# Substitutions in an antibody Fv against a bacterial dUTPase

The target is bacterial deoxyuridine 5'-triphosphate nucleotidohydrolase.

Target sequence (residues unprefixed): MENFKVKLLREDARLPYKATAGAAAYDLYSANAEDIVLKPGEYAGVPSGIAIELPSERYVALVFSRSGHGVKHGVSLSNSVGVIDSDYRGEITVGLINHGHEPFTVSHGDRIAQLMIIELASLGMVESDELCDTERGAGGFGSTGR

Starting Fv (heavy chain H: and light chain L:, each numbered sequentially): VH: QVQLVQSGAEVKKPGASVKVSCKASGYLSILAEIHWVRQAPGQGLEYMGWIILLLPGTNYAQKFQGRVTMTRDTSISTVYMEVRRLRSDDTAVYYCATEDEFEEVWGQGTLVTVSS VL: DIVMTQSPSSLSASVGDRVTITCRASQNIRNYLHWYQHEPGKAPKLLIYAASSLFGGVTSRFSGSGSGTDFTLTISTLQPEDFATYYCLQDKTRLETFGGGTKVDIK

The predicted pose of the binder on its target:
């Protein structure tokens, strides 16, 4: 059985949550003691209050924006997608940036991001002068492969 | 620009099932959610739940748990919403909508009529 | 589930009137409250997001206010195209909830 470990680092930190066992991603929650207010154009690190341990270096954890924050608040992750290596044991901090026109407040326990665990391929790189043709090729749908 | 195109209107008898499709075109983020909402005649909008198109993930409003199943076919960028054991009060226009980080887009709606 | 109670359920008004619609959440949703306009046969249209922010392309006659549990949509000077049904929607939680709607009819 493959699991990853989660450690709660703060008093009222909340475990990541999936609605169904088969879901690809967990919701992440904020654990800031005080409200964090992002004025337009500001960014800040928002503590999740958790640290994780992935079972081996075969895995990486990715952090994505919360659904609804972009279009309905003008907020996204400041680094597009957060990458958490298998050996990182520090607090997961979610960088949020306000692209909107109004202040945005993060309160304790807010749903601020999504966490997904991915298994990494173990591949070497080889330089080559040629690549095999595919249906898509370099030209997209219906490419002739010419 | 994302677009959502739904399957056509359907007429069903009580006790049957209906499966409405919602096909996405354009770019969606990997965790983009497709939400389902319905409106029965003379009634307000009613939230049904969501499904992620590109990866596994579903969640159903309590009222629909057990009768509604959402599935996906990533090869054709399509989600499906199925209502089983139809009753006359399931007659409604069913909408899909995407709640992506950059866009909110609605399908055109699908009228499902349940009549004896 | 968060219950959204909207009032009134319907109202009649004349072109030029100021219209006020309220929405109450069963628990604190801060500003995770959005307003939609809906005409039968068309998809819902987002008007106000985050309680008070005007969505792009929407006329400034629409405004929103409130936070926490009590919210208001205001149409400052009603126009012929504004006769529709209006809904509040909360997305604080993963499973969203609509208010019951307010139908604005011509007097």
């Amino acid at each position: 059985m493959e699991n990853f470990k989660v450690k709660l680092l703060r008093e009222d930190a909340r475990l990541p949550y999936k609605a169904t066992a088969g879901a690809a991603a967990y919701d992440l929650y904020s654990a800031n003691a005080e409200d964090i207010v992002l004025k337009p154009g500001e960014y800040a690190g928002v503590p999740s209050g958790i640290a994780i341990e992935l079972p081996s270096e075969r895995y990486v954890a990715l952090v994505f924006s919360r659904s609804g924050h972009g279009v309905k608040h003008g907020v996204s992750l400041s680094n597009s997608v957060g990458v958490i290596d298998s050996d990182y044991r520090g607090e997961i901090t979610v960088g949020l940036i306000n692209h909107g026109h109004e202040p945005f407040t993060v309160s304790h326990g807010d749903r601020i991001a999504q966490l997904m665990i991915i298994e990494l391929a173990s591949l070497g790189m080889v330089e080559s002068d040629e690549l095999c043709d595919t249906e898509r090729g370099a030209g997209g749908f219906g490419s002739t492969g010419r | 620009q994302v677009q959502l195109v739904q399957s056509g209107a359907e007429v069903k008898k009580p006790g049957a099932s209906v499966k409405v499709s919602c096909k996405a075109s354009g770019y969606l983020s990997i965790l983009a959610e497709i939400h389902w909402v319905r409106q029965a005649p003379g009634q307000g909008l009613e939230y049904m739940g969501w499904i992620i198109l590109l990866l596994p993930g579903t969640n159903y409003a309590q009222k629909f748990q057990g009768r509604v199943t959402m599935t996906r076919d990533t090869s054709i960028s399509t989600v499906y919403m199925e209502v089983r054991r139809l009753r006359s009060d399931d007659t409604a226009v069913y909408y899909c909508a995407t709640e992506d980080e950059f866009e909110e887009v609605w399908g055109q709606g699908t009228l499902v009529t349940v009549s004896s | 589930d968060i219950v959204m109670t909207q009032s009134p359920s319907s109202l009649s008004a004349s072109v030029g009137d100021r219209v006020t619609i309220t929405c109450r959440a069963s628990q604190n949703i801060r500003n995770y409250l959005h307003w939609y306009q809906h005409e039968p046969g068309k998809a819902p249209k987002l008007l106000i997001y985050a309680a008070s922010s005007l969505f792009g392309g929407v006329t400034s006659r629409f405004s929103g206010s409130g936070s926490g549990t009590d919210f208001t949509l205001t149409i400052s000077t009603l126009q012929p195209e504004d006769f529709a049904t209006y809904y509040c929607l909360q997305d604080k939680t993963r499973l969203e909830t609509f208010g019951g709607g307010t139908k604005v009819d011509i007097k």

All structures and outcomes here are computed predictions, not assay measurements.

## Trial 1: H:E33G and L:Y49D

Would ordering this variant give me a better binder than I have now?

Prediction: No, a far worse binder.

In the starting design, our baseline, H:E33 hydrogen-bonds to target S67 and L:Y49 packs against target K72. Glycine cannot make that side-chain bond, and aspartate trades an aromatic ring for a charge that might suit lysine. The variant cannot be placed reliably, so its contacts are unknown.

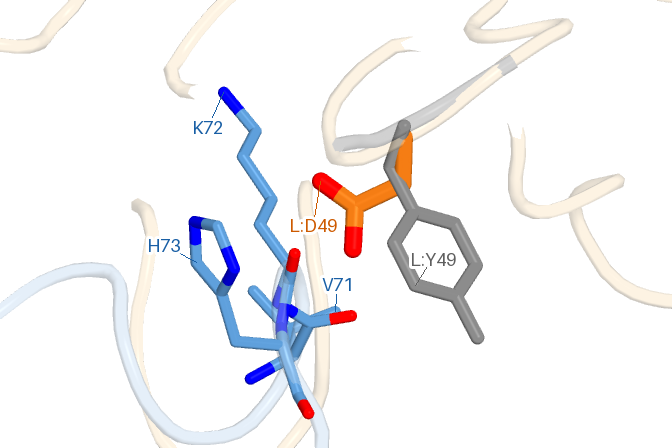
L:Y49D is overlaid on the baseline pose near target V71, K72 and H73, with the old side chain gray, the new orange and the target's residues blue. Throughout, dashed lines are the polar contacts of just the one model drawn; only those that persist from model to model count as bonds in the text.

## Trial 2: H:G57E, H:E101H and L:T93D

What happens to binding in this variant?

Prediction: It likely falls sharply.

H:G57 only grazes target A23, as H:E101 does G70 and V71, and L:T93 does R111. No dependable complex emerges after the substitutions, and such light contacts do not explain why.

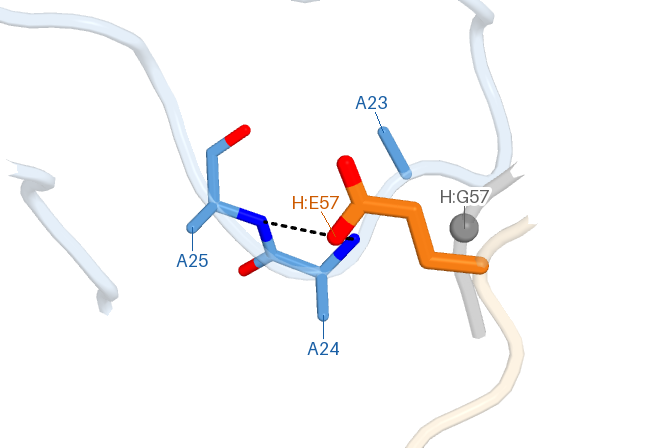
H:G57E is shown with target A23, A24 and A25.

## Trial 3: H:E33G, H:L55D and H:E99H

Does this variant bind more tightly than the baseline?

Prediction: No, much less tightly.

The substitutions remove the side chains behind H:E33's hydrogen bond to S67, H:L55's packing against A24 and M116, and H:E99's salt bridge with K72. Aspartate seems a poor match for nonpolar A24 and M116, but the new arrangement is uncertain, and any of these changes could be responsible.

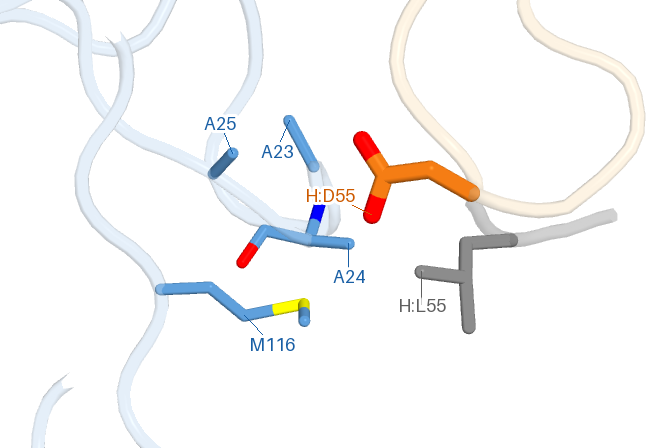
H:L55D is overlaid on the baseline pose near target A24 and M116.

## Trial 4: L:R30P and L:A50L

Up, down or flat: how does this pair affect binding?

Prediction: Far down.

L:R30, in CDR-L1, hydrogen-bonds to target S107 and the T105 backbone and forms a salt bridge with D110. Proline's side chain can do none of this. Leucine adds bulk where L:A50 just brushes K72 and H73. With no trustworthy placement, neither effect can be confirmed.

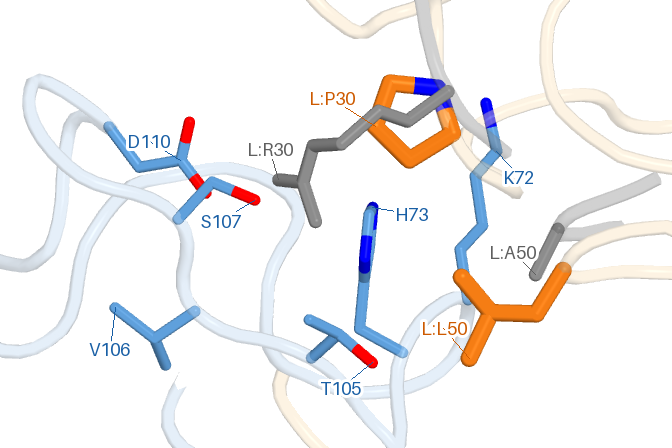
L:R30P and L:A50L are shown with target K72, H73, T105, S107 and D110.

## Trial 5: H:E99Y, H:E104H and L:H34Q

My colleague thinks this variant binds more poorly than the baseline. Is that so?

Prediction: Yes, far more poorly.

All three positions meet target K72: H:E99 and H:E104 through salt bridges from CDR-H3, and L:H34 through packing. The variant finds no convincing position, plausibly because the lysine loses much of its surrounding negative charge.

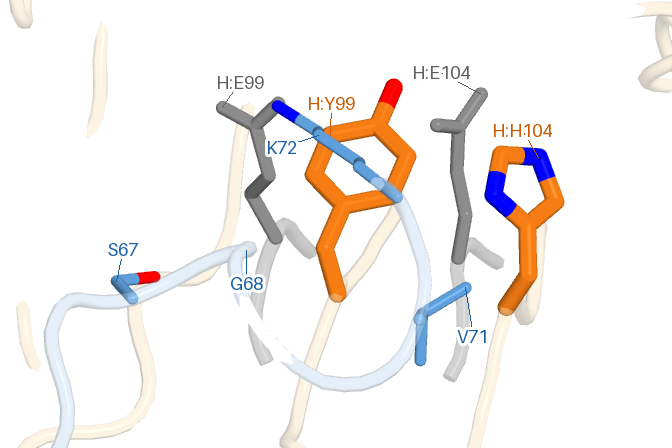
H:E99Y and H:E104H are shown with target S67, G68, V71 and K72.

## Trial 6: H:E103I, L:H34Q and L:K92Y

Would ordering these substitutions get me a better binder?

Prediction: No, a much worse one.

L:H34 rests against target K72, while H:E103 skims V71 and L:K92 skims R66, D110 and R111. The new contacts are unresolved. L:H34Q also appears in trial 5, which suggests that the histidine ring matters, though neither trial isolates it.

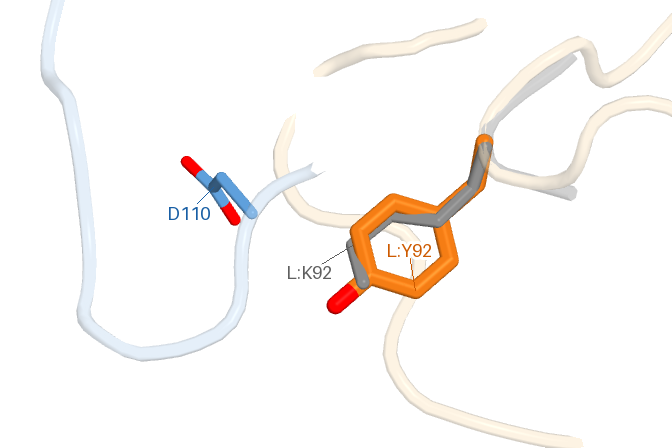
L:K92Y is overlaid on the baseline pose near target D110.

## Trial 7: H:E101F, L:T93D and L:R94L

What happens to binding with these substitutions?

Prediction: It likely goes down.

L:R94, in CDR-L3, forms a salt bridge with target D27, hydrogen-bonds to Q114 and lies against the like-charged R111. Leucine packs against Y17, D27 and R111 but gives up the polar bonds. That loss may outweigh new backbone hydrogen bonds between L:D93 and R111 and between H:E99 and G68. H:F101, like the glutamate before it, hardly reaches V71.

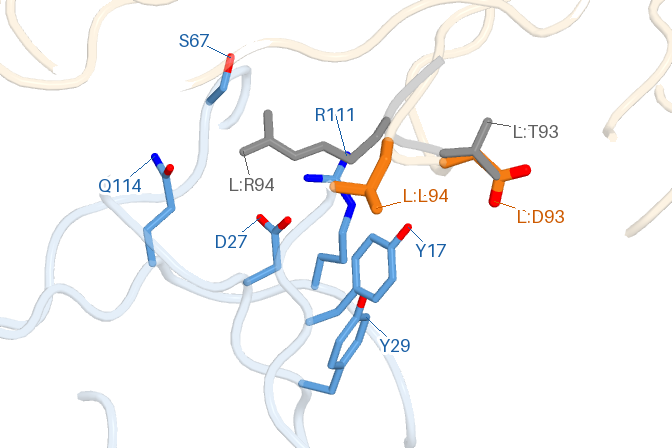
L:R94L and L:T93D are shown with target Y17, D27, R111 and Q114.

## Trial 8: H:P56Q and H:E103I

Does this variant hold the target more tightly than the baseline does?

Prediction: No, far less tightly.

H:P56 makes a backbone-to-backbone hydrogen bond with target A24, and H:E103 has only marginal contact with V71. Glutamine could in principle keep that bond, so proline's role may be to stiffen CDR-H2. The modelled complex is too uncertain to tell, and H:E103I may contribute.

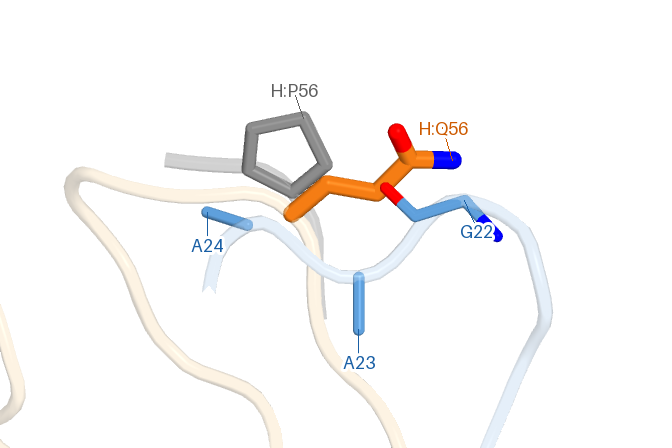
H:P56Q is overlaid on the baseline pose near target G22, A23 and A24.

## Trial 9: L:Y49A, L:F55L and L:T93D

Up, down or flat: where does binding go?

Prediction: Up.

Framework residue L:A49 still packs against target K72, while L:L46 now meets K72, L:A50 packs against H73, and H:E99 hydrogen-bonds to the G68 backbone. L:L55 loses phenylalanine's faint contact with V71, and L:D93, like threonine, only brushes R111. Removing aromatic bulk may let neighbors settle against the target helix, though no substitution earns the credit alone. This variant becomes the baseline.

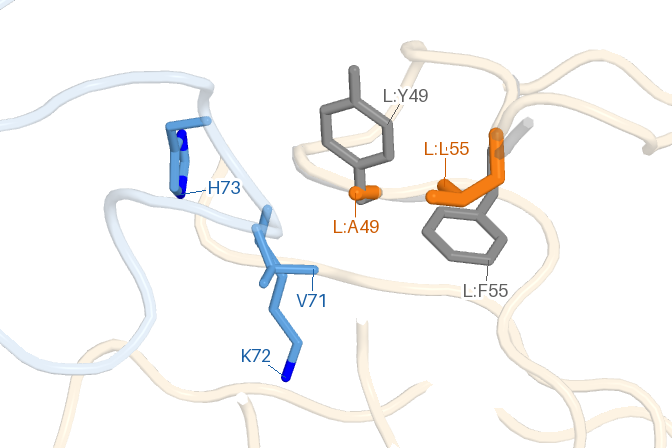
L:Y49A and L:F55L are shown with target V71, K72 and H73.

## Trial 10: H:L31Q, H:E103Y and L:D91E

My colleague expects weaker binding than the baseline's. Do you agree?

Prediction: Yes, much weaker.

H:L31 packs against target A25, F64 and Q114, a largely nonpolar patch that probably suits glutamine less. L:D91 forms salt bridges with R66 and K72 and a backbone hydrogen bond to R66; glutamate keeps the charge but reaches farther. H:E103 merely grazes V71. The variant has no clear binding mode to distinguish these effects.

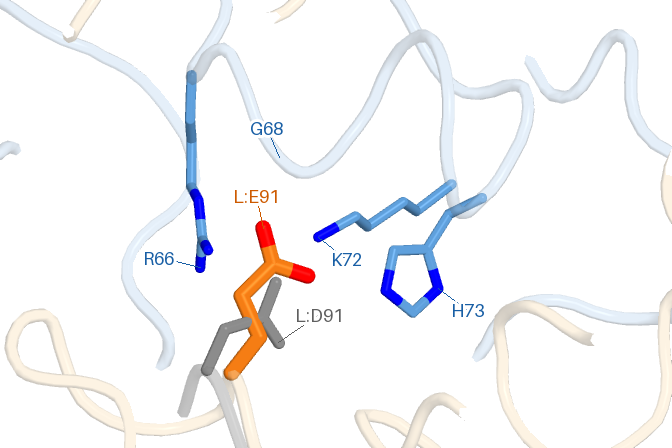
L:D91E is shown with target R66, G68, K72 and H73.

## Trial 11: H:T58Q and L:D93E

Would ordering this pair improve on the binder I have now?

Prediction: Yes, a better binder.

Both before and after, H:58 scarcely touches target T20 and L:93 scarcely touches R111, so their contacts do not explain the gain. Elsewhere, L:R30 recovers the hydrogen bond to the T105 backbone seen in the starting design. Both substitutions join the baseline.

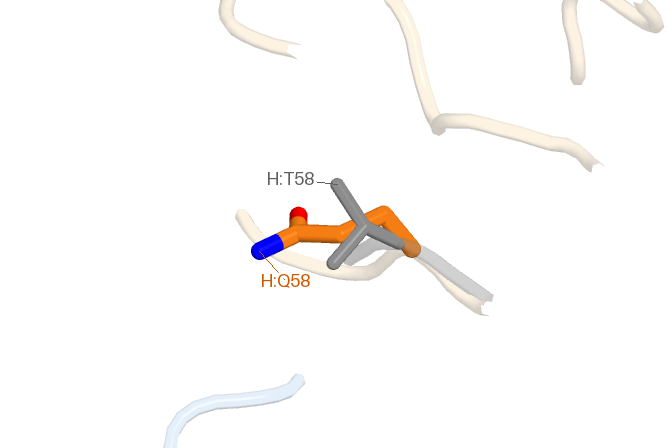
H:T58Q is shown with no target residue near enough to draw.

## Trial 12: L:R30W and L:A49P

What becomes of binding in this variant?

Prediction: It likely drops.

L:W30 keeps arginine's packing and hydrogen bonding with target S107 but loses the T105 bond and the D110 salt bridge, suggesting that this site prefers a positive, flexible donor. L:P49 packs against K72 as alanine does, though proline could strain the framework. L:R94 also loses its packing against D27.

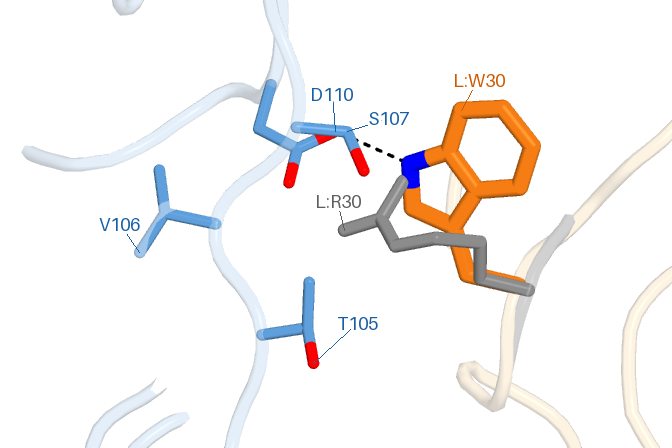
L:R30W is shown with target T105, V106, S107 and D110.

## Trial 13: L:L89W and L:R94Q

Is binding tighter here than in the baseline?

Prediction: No, less tight.

L:Q94 packs against target D27 and hydrogen-bonds to it, but lacks arginine's salt bridge there, its bond to Q114 and its packing against R111. As with leucine in trial 7, a neutral side chain seems an incomplete replacement. L:L89W, which adds bulk and loses a slight contact with K72, may share the blame.

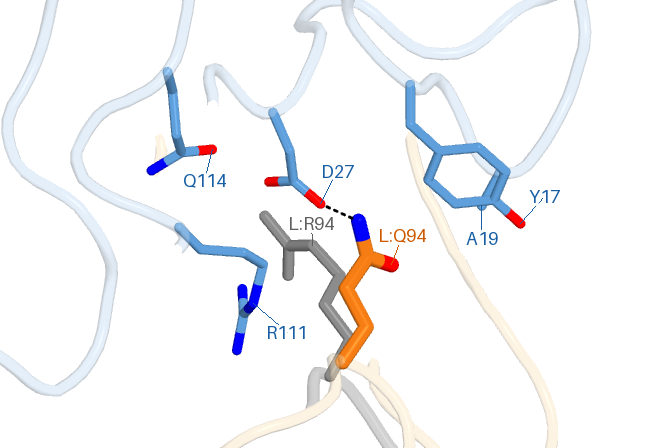
L:R94Q is shown with target Y17, D27, R111 and Q114.

## Trial 14: L:A49L, L:A50S and L:R94Q

Up, down or flat: what do these substitutions do to binding?

Prediction: Down, by a large margin.

L:L49 still packs against target K72, but L:L46 no longer does, perhaps through crowding. L:S50 exchanges packing against H73 for hydrogen bonds to H73 and the K72 backbone. L:Q94 hydrogen-bonds to D27 and rests against R111, again without the salt bridge or the Q114 bond. The added hydrogen bonds apparently fail to compensate.

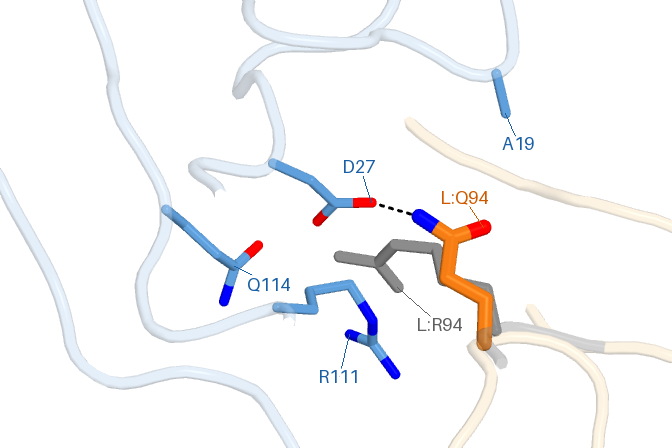
L:R94Q is shown with target A19, D27, R111 and Q114.

## Trial 15: H:G57Y and L:N31F

Does this variant bind more poorly than the baseline, as my colleague suspects?

Prediction: Yes, far more poorly.

H:G57 and L:N31 make only glancing contact with target A23 and H73, respectively, and the variant cannot be positioned with confidence. Contacts leave this unexplained. Trial 2 also replaces H:G57, so CDR-H2 may need glycine's small size or backbone freedom.

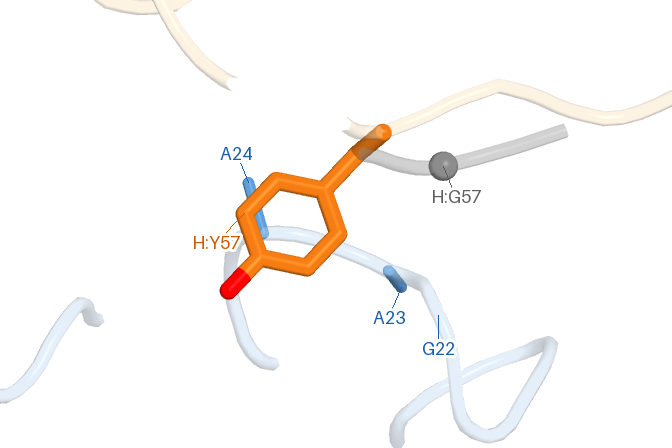
H:G57Y is shown with target G22, A23 and A24.

## The final design

The best design is the trial 11 variant, which differs from the start by H:T58Q, L:Y49A, L:F55L and L:T93E. It is predicted to bind better than the starting Fv, and its interface is modelled with moderate confidence.

Final sequence: VH: QVQLVQSGAEVKKPGASVKVSCKASGYLSILAEIHWVRQAPGQGLEYMGWIILLLPGQNYAQKFQGRVTMTRDTSISTVYMEVRRLRSDDTAVYYCATEDEFEEVWGQGTLVTVSS VL: DIVMTQSPSSLSASVGDRVTITCRASQNIRNYLHWYQHEPGKAPKLLIAAASSLLGGVTSRFSGSGSGTDFTLTISTLQPEDFATYYCLQDKERLETFGGGTKVDIK

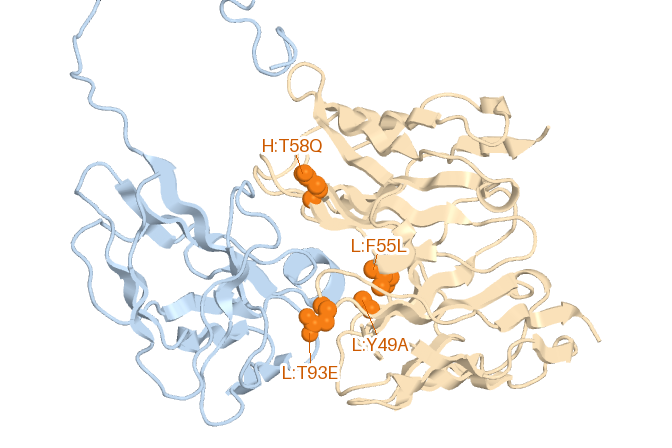
The final complex is shown with the target pale blue, the binder pale orange and the side chains that differ from the start as orange spheres.

## What this target wants from a binder

Every trial combines substitutions, so preferences at single positions are inferences. Around target K72 and R66, the predictions favor acids at H:E104 and L:D91, supported by the rings of L:Y32, L:H34 and L:Y36. They also favor compact nonpolar packing against K72 and H73 from L:L46, L:A49 and L:A50. Nearby, H:E33 and H:E99 supply hydrogen bonds to S67 and G68.

Arginine is favored at L:30 and L:94, pairing with target D110 and D27, respectively, while hydrogen-bonding to nearby residues. Nonpolar H:I30, H:L31 and H:L55 cover the patch formed by A24, A25, F64 and M116, and H:P56 bonds to the A24 backbone.

The predictions disfavor neutralizing those charges, lengthening L:D91, making the nonpolar contacts polar, or replacing H:P56 or H:G57. The variants they favor keep these residues while trimming bulk beside the K72 helix and altering the edge of the interface.